Mutations in a minibinder against a SnoaL-like domain protein

The target is a SnoaL-like domain protein from Rhodobacterales.

Target sequence: MKPITQAVSFFFTIVSTSLVNAGAAEDIAGRAETFEAAFNSGDAGAVASHYTEDAVILAPDTPRIDGRDAIHGLWQAYVDAGVRDLQLMTVDLEDLGDTALETGTYSLSAPDGNGGTVQAGGKYVIVWKADGKGVWYLHWDIWNSTP

Starting binder sequence: DEEEDEEDEEELADLLAALVDFFRSAAPYLPSDQLESHEKFALKPLRKLFKARAKKANPESFLRLPIMYAHAVQRISAAVEEARERREEEEEEE

Predicted complex (target, then binder):
């Protein structure tokens, strides 16, 4: 009984240590998952909380959007418009310490104005910043559609 | 349909601009608790109007309307912050 109990405890310790020591790529992927879940449940406030307080969105053909309040408004408006099924897919990630650079693609569905839906997608660059606790936030977020 | 959507979009843009102008003019004179309430209250009717129009929007209008709303929020938040900073400066000079 002692040897089996020690082996199980040792195994859980090793697995836990490995998970805790995951790199920026795995931590950022987890943030992307909670971002997706927040948006897809209609919680624009939770989406906005994934950004730094002074974050910037650079959307196509428009002036920059500055700060968490305006970013909250943007994501709330997408939710209100009926955007669904947001998926973010990382392509490249460069870990620079407390900053990381990500390129990726996104896909989503939206109403077509006639009771149906259309699929839309594009590509993005995100500059991520880690806080003092190692939590990653979107700091600069730029995207455009893919034809 | 595209002509109707463009007219609706222009009307929304005009309303948002008028709201922003109203807040910039009024914000310096509002009590702090009313300043916070007017920010939220002023955007609430426009959010309802936005939702109704987004329900009918074609995909092209769909992408633009949320950005217009976000810019209005940004400008209102900036006006509120400017009013708060001005009041703090005036209190320090007394």
């Amino acid at each position: 009984m002692k040897p089996i109990t020690q082996a199980v405890s040792f195994f859980f310790t090793i697995v836990s240590t490995s998970l805790v020591n995951a790199g920026a790529a795995e931590d950022i992927a987890g943030r992307a998952e909670t971002f997706e879940a927040a948006f897809n449940s209609g919680d624009a406030g939770a989406v906005a909380s994934h950004y730094t307080e002074d974050a910037v969105i650079l959307a196509p053909d428009t002036p920059r959007i500055d700060g968490r309040d305006a970013i909250h408004g943007l994501w709330q408006a997408y939710v209100d418009a009926g955007v669904r099924d947001l998926q973010l897919m990382t392509v490249d990630l460069e870990d620079l310490g407390d900053t990381a650079l990500e390129t990726g693609t996104y896909s989503l569905s939206a109403p077509d104005g006639n009771g149906g839906t259309v699929q839309a997608g594009g590509k993005y660059v995100i500059v991520w910043k880690a806080d003092g606790k190692g939590v990653w936030y979107l700091h600069w977020d730029i995207w455009n559609s893919t034809p | 349909d595209e002509e109707e959507d463009e007219e609706d979009e222009e009307e929304l843009a005009d309303l948002l601009a008028a709201l922003v102008d109203f807040f910039r003019s009024a914000a310096p004179y509002l009590p702090s608790d009313q300043l916070e309430s007017h920010e939220k209250f002023a955007l609430k009717p426009l959010r309802k109007l936005f939702k109704a129009r987004a329900k009918k929007a074609n995909p092209e209008s769909f992408l633009r309307l949320p950005i217009m709303y976000a810019h209005a929020v940004q400008r209102i938040s900036a006006a509120v912050e400017e009013a708060r900073e001005r009041r703090e400066e005036e209190e320090e000079e007394e």

All structures and binding outcomes here are predictions, with no measured affinities behind them.

Compared with the parent (the best design so far, initially the starting binder), the mutant carrying Pro66→Ala in helix 3 shows a predicted loss of affinity. Neither design can be placed reliably on the target, so contacts offer no explanation. The parent is retained.

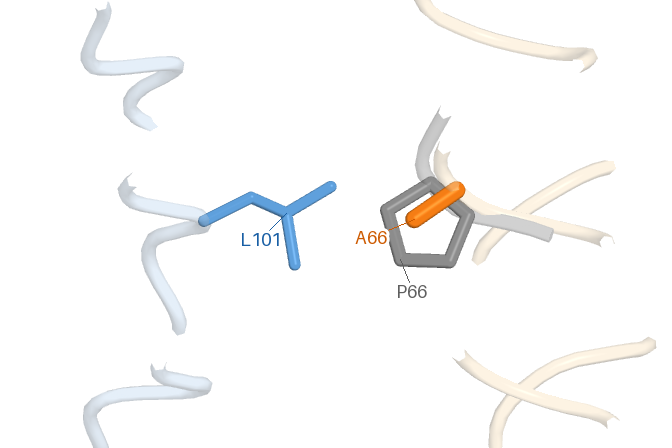
Pro66→Ala near target Leu101, with the old binder laid onto the new pose, the old side chain gray, the new one orange and target residues blue. The close-ups each come from a single predicted structure, whose polar contacts are dashed; the description keeps to bonds found in a majority of the models.

The binder bearing Phe22→Glu in helix 1 and Lys56→Gly in a loop is predicted to bind better than the parent. It now has a defined binding position, although neither new residue contacts the target consistently. The benefit may be indirect, perhaps through the binder's fold, and cannot be assigned to either mutation. Both are carried forward.

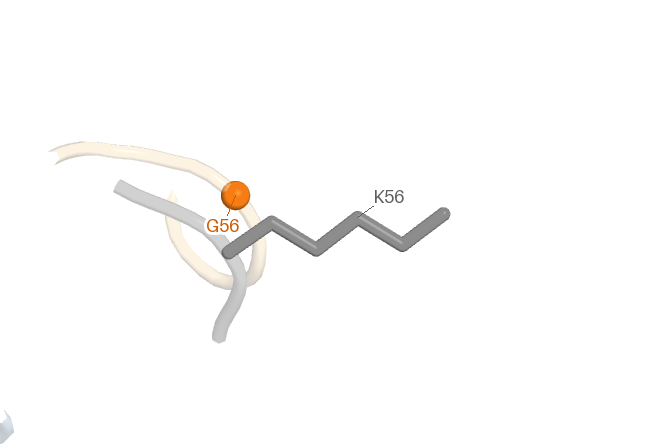
Lys56→Gly, with no target residue close enough to be drawn.

On this new parent, Pro66→Ala is expected to leave the binder far less able to bind. The proline ring rests against target Ala77 and Tyr78, whereas the alanine mutant has no reliable placement. Proline may matter both as a compact nonpolar contact and as a constraint on the shape of helix 3, and it stays.

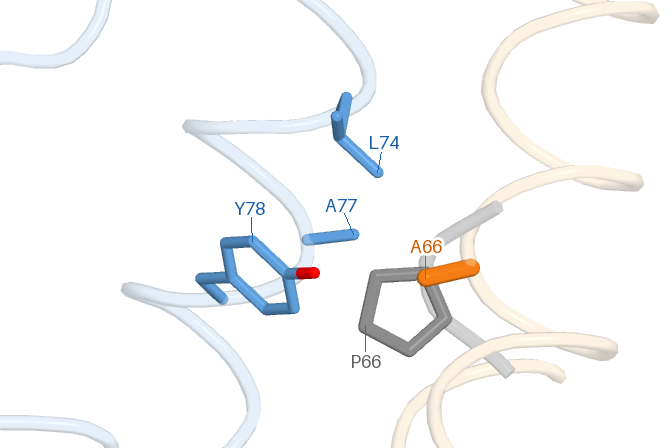
Pro66→Ala with target Leu74, Ala77 and Tyr78.

According to the model, Arg53→Ala in helix 2 likely enhances binding. Neither side chain makes a lasting contact with the target, but binder His71 gains a hydrogen bond to the backbone of target Arg64. This suggests a small adjustment in how the binder sits. The mutant becomes the parent.

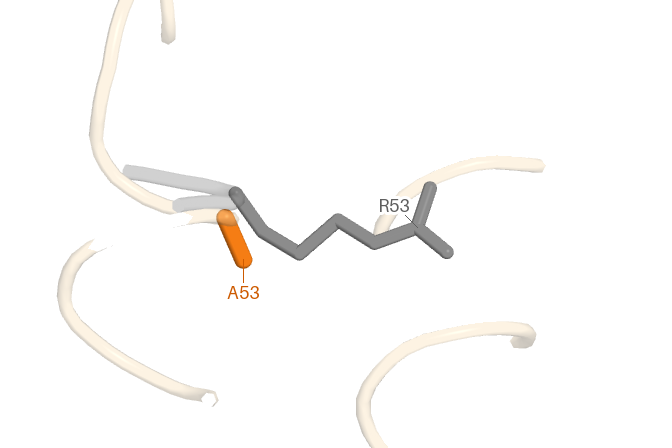
Arg53→Ala, with no target residue within drawing range.

Relative to the parent, the mutant carrying Ser32→Leu in helix 2 shows a large predicted loss of affinity. Neither residue engages the target steadily. Elsewhere, binder Ile67 gains contact with target Ile65, while binder Ala54 loses contact with target Ala81. The exchange hints at a shifted interface but does not explain the size of the loss. Ser32 is retained.

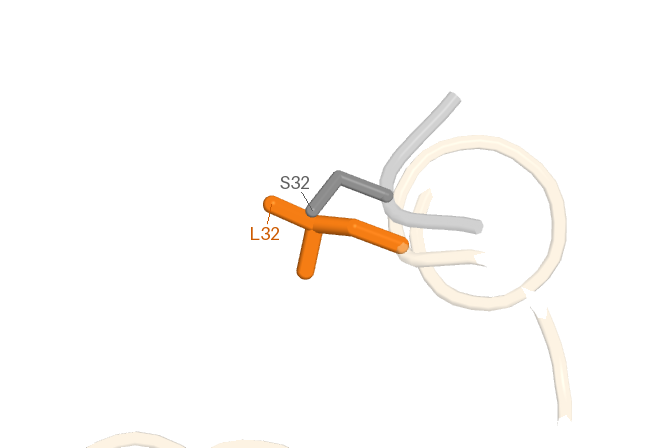
Ser32→Leu, with no target residue near enough to show.

The binder bearing Ile67→Ser in helix 3 is predicted to bind much worse than the parent. Isoleucine lies against target Ala59, Thr62 and Leu74, and with serine the binding position becomes uncertain. A small polar side chain probably cannot cover this largely nonpolar patch. The mutation is dropped.

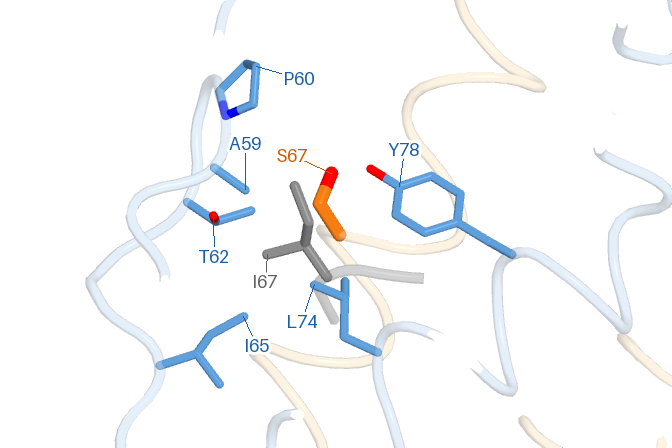
Ile67→Ser with target Ala59, Thr62, Ile65, Leu74 and Tyr78.

Together, Ser25→Glu in helix 1 and Leu63→Phe in helix 3 are expected to leave the binder better able to bind. Position 25 has no steady contact before or after. Leu63 only grazes target Tyr78, whereas Phe63 hydrogen-bonds to it through the binder's backbone and lies against target Leu108, Ala110 and Ala120. Binder Pro59 meanwhile loses contact with target Asp112 and Val118. The larger ring plausibly reaches a hydrophobic strand surface that leucine misses, though the two mutations are not tested separately. Both are carried forward.

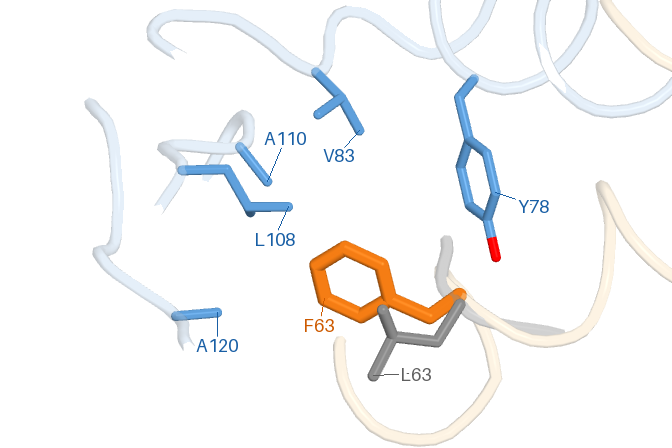
Leu63→Phe with target Tyr78, Val83, Leu108, Ala110 and Ala120.

The model indicates that Arg47→His in helix 2, combined with Pro66→Phe, likely diminishes binding sharply. In the parent, Arg47 lies along target Gln76 and forms a salt bridge with target Asp80, while Pro66 meets target Ala77 and Tyr78. The mutant cannot be positioned with confidence. Histidine is shorter than arginine and mostly uncharged, and phenylalanine may crowd the proline site, so either could be responsible. Neither is kept.

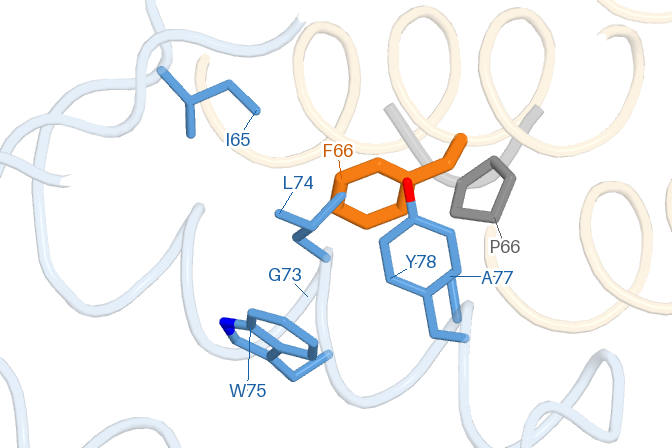
Pro66→Phe with target Leu74, Ala77 and Tyr78, the mutant laid onto the parent's pose.

Against the parent, the mutant carrying Ala70→Glu and Ser77→Phe, both in helix 3, shows a large computed drop in affinity. Binder Ala70 sits against target Ile65 and Leu74, and binder Ser77 hydrogen-bonds to target Asp69. No dependable arrangement remains in the mutant. Glutamate would bring charge to a nonpolar surface and phenylalanine lacks the serine hydroxyl, but their effects cannot be separated. The parent stands.

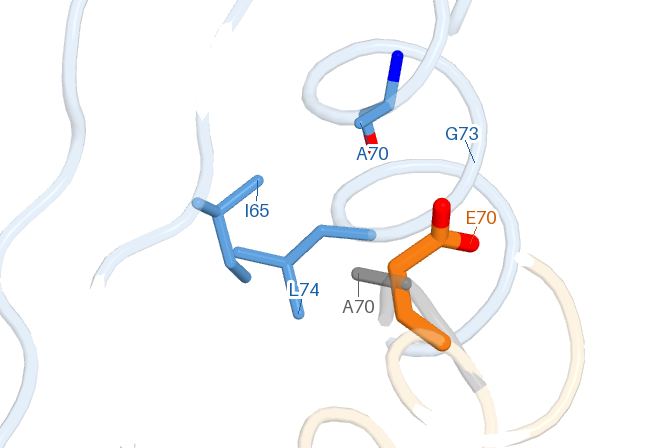
Ala70→Glu with target Ile65, Ala70, Gly73 and Leu74.

The binder bearing Ile67→Gly is predicted to hold the target far more weakly than the parent. Glycine removes the side chain that meets target Ala59, Thr62 and Leu74, and the complex is no longer well defined. Together with the serine result, this suggests that the site needs nonpolar bulk, although glycine may also loosen the helix. Ile67 stays.

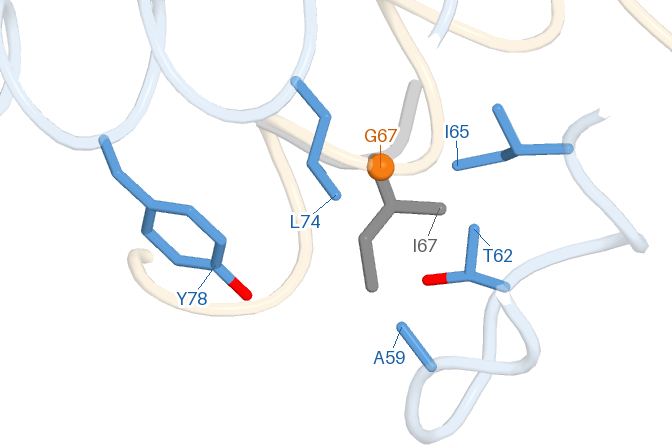
Ile67→Gly with target Ala59, Thr62, Ile65, Leu74 and Tyr78.

Glu39→Met in helix 2 is expected to leave the binder much less able to bind. The glutamate has no persistent target contact in the parent, yet the methionine mutant has no trustworthy binding position. The contacts do not account for this result, and the mutation is discarded.

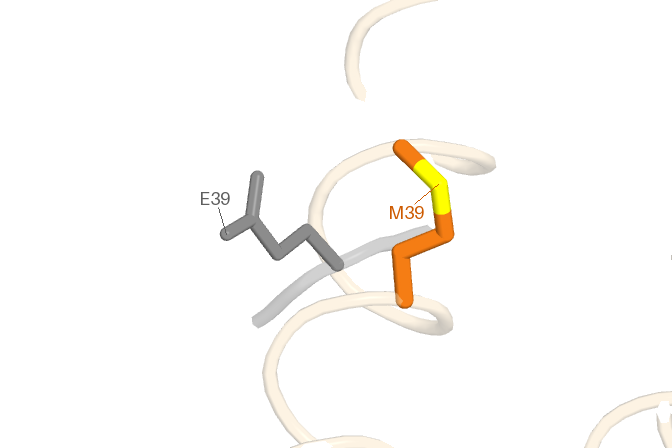
Glu39→Met, the mutant laid onto the parent's pose, with no target residue close enough to be drawn.

In the model, Val73→Asn with Gln74→Val, both in helix 3, likely weakens binding greatly. Binder Val73 touches target Ala70, while binder Gln74 contacts target Asp66 and Ala70 and hydrogen-bonds to the Asp66 backbone. The mutant's placement is unreliable. The pair makes a nonpolar contact polar and removes a hydrogen-bonding amide from its neighbor, and either change could explain the loss. Neither is retained.

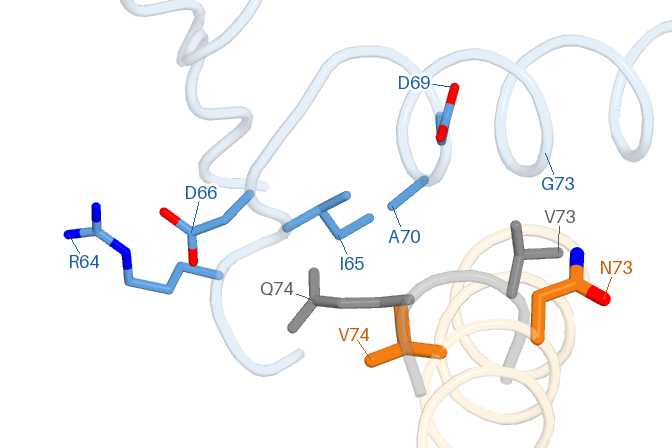
Val73→Asn and Gln74→Val with target Ile65, Asp66, Asp69 and Ala70.

In comparison with the parent, the mutant carrying Pro66→His and His71→Arg in helix 3 shows a steep predicted loss of affinity. Binder His71 hydrogen-bonds to the backbone of target Pro63 and Arg64 and rests against target Pro63 and Ile65. The mutant has no clear binding position. Arginine may be too long to reproduce this geometry, but the simultaneous loss of the proline against target Ala77 and Tyr78 could suffice. The parent is unchanged.

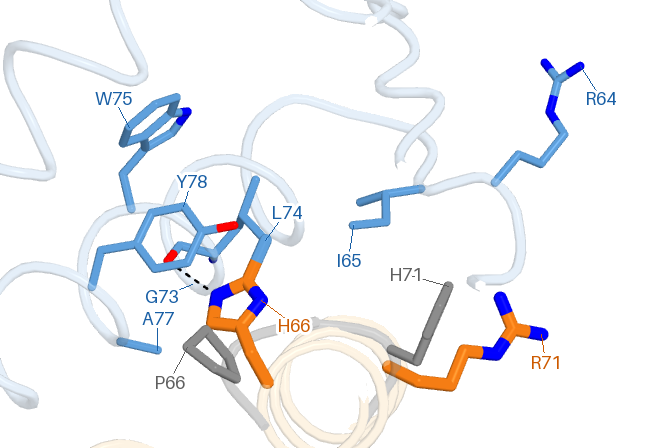
Pro66→His and His71→Arg with target Arg64, Ile65, Leu74, Ala77 and Tyr78.

The binder bearing Arg47→Tyr is predicted to bind far worse than the parent. Arginine provides the contact with target Gln76 and the salt bridge to target Asp80, and the tyrosine mutant cannot be placed reliably. This single mutation supports a need for a long, positively charged side chain, a role that neither tyrosine nor histidine would fill well. Arg47 is retained.

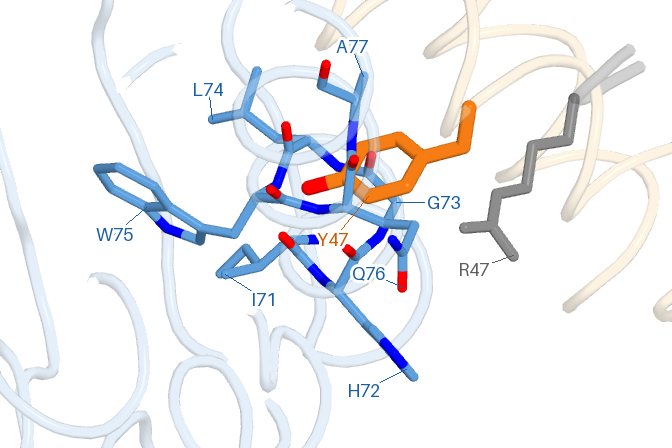
Arg47→Tyr with target Gly73, Gln76 and Ala77, the mutant laid onto the parent's pose.

Phe62→Ile in helix 3 is expected to leave the binder better able to bind. Phenylalanine contacts target Ala81, Val83, Ala110 and Pro111, and isoleucine keeps only Ala81. However, binder Pro59 regains its contacts with target Asp112 and Val118. With a ring already at binder position 63, the smaller neighbor may let this end of the helix settle more favorably. The mutant becomes the parent.

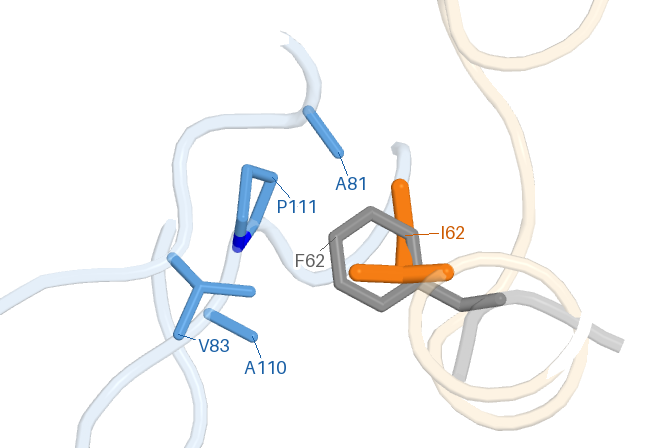
Phe62→Ile with target Ala81, Val83, Ala110 and Pro111.

By the model's account, Pro66→Ala on this parent likely diminishes binding severely. Proline still meets target Ala77 and Tyr78, and alanine again leaves the binding position unresolved. The changes at binder positions 62 and 63 apparently do not relieve the dependence on Pro66, which stays.

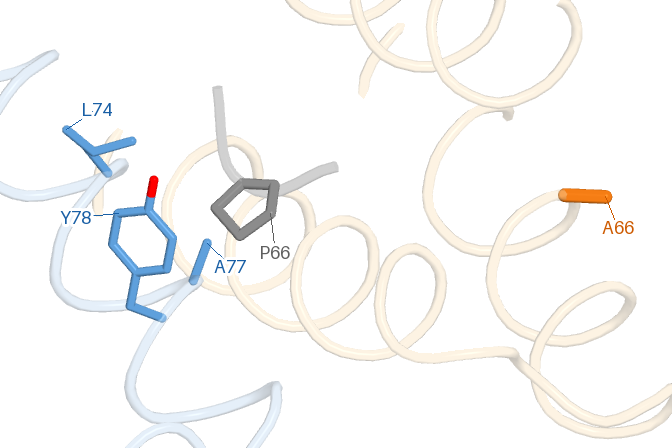
Pro66→Ala with target Leu74, Ala77 and Tyr78, the mutant laid onto the parent's pose.

Compared with the parent, the mutant carrying both Pro66→Ala and Ile67→Gly shows a large predicted loss of affinity, although it keeps a defined position. Ala66 touches target Tyr78 but no longer Ala77. Gly67 loses target Ala59 and only brushes Thr62, Ile65 and Leu74. Binder Pro59, Ile62 and Phe63 gain contacts with target Ala110, Pro111 and Tyr78, respectively. However, the Phe63 backbone hydrogen bond disappears, as do the contacts of binder Phe50 with target Asp80 and binder Ala54 with target Ala81. The binder appears to shift around the smaller residues without recovering the lost packing. Both mutations are dropped.

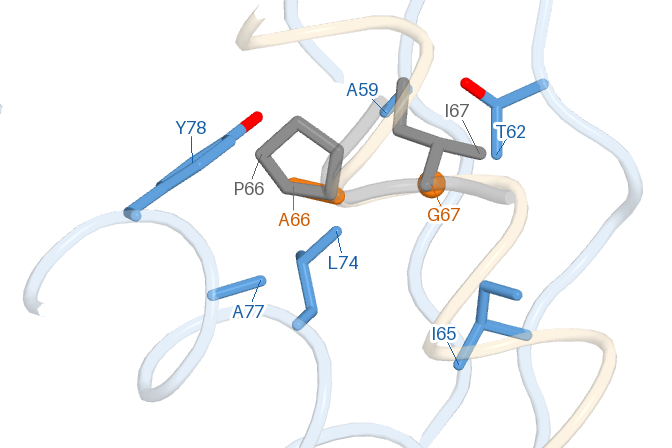
Pro66→Ala and Ile67→Gly with target Ala59, Thr62, Leu74, Ala77 and Tyr78.

The binder bearing Ala42→Met in helix 2 is predicted to bind about as well as the parent. Neither residue makes steady contact with the target, which is consistent with a position that tolerates extra bulk. The parent is retained.

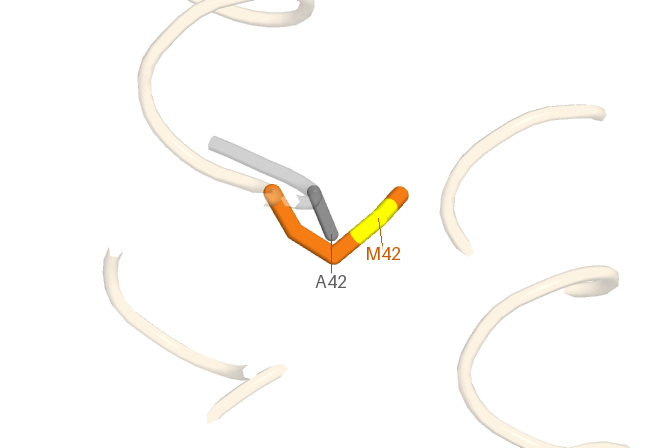
Ala42→Met, with no target residue near enough to be drawn.

The best design overall carries Phe22→Glu, Ser25→Glu, Arg53→Ala, Lys56→Gly, Phe62→Ile and Leu63→Phe. It is predicted to bind far better than the starting binder, and its interface is modelled with confidence.

Final binder sequence: DEEEDEEDEEELADLLAALVDEFREAAPYLPSDQLESHEKFALKPLRKLFKAAAKGANPESIFRLPIMYAHAVQRISAAVEEARERREEEEEEE

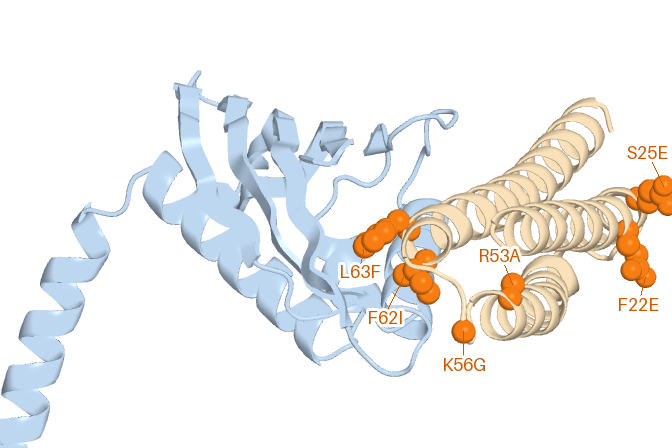
The whole final complex, with the target pale blue, the binder pale orange and side chains that differ from the start as orange spheres.

For this target, the predictions favor a largely nonpolar face on binder helix 3. They support proline at position 66 against target Ala77 and Tyr78, and a bulky aliphatic residue at 67 against target Ala59, Thr62 and Leu74. With less certainty, they favor an aromatic ring at 63 over target Leu108, Ala110 and Ala120, with isoleucine preferred to a second ring at 62. Binder Pro59, Tyr69, Ala70 and Val73 extend this face.

Polar contacts border it. On helix 2, the predictions favor arginine at 47 opposite target Asp80, with binder Phe50, Lys51 and Ala54 adding packing around target Asp80 and Ala81. Binder His71 and Gln74 hydrogen-bond to the backbone of the target's Pro63–Asp66 loop, and binder Ser77 to target Asp69, although none of these three is mutated alone.

The predictions argue against replacing binder Pro66, shrinking Ile67 or exchanging Arg47 for an aromatic residue. They also disfavor leucine at 32 and methionine at 39, even though Glu39 ends up near the like charge of target Asp69. A position without steady target contacts is therefore not necessarily free to change.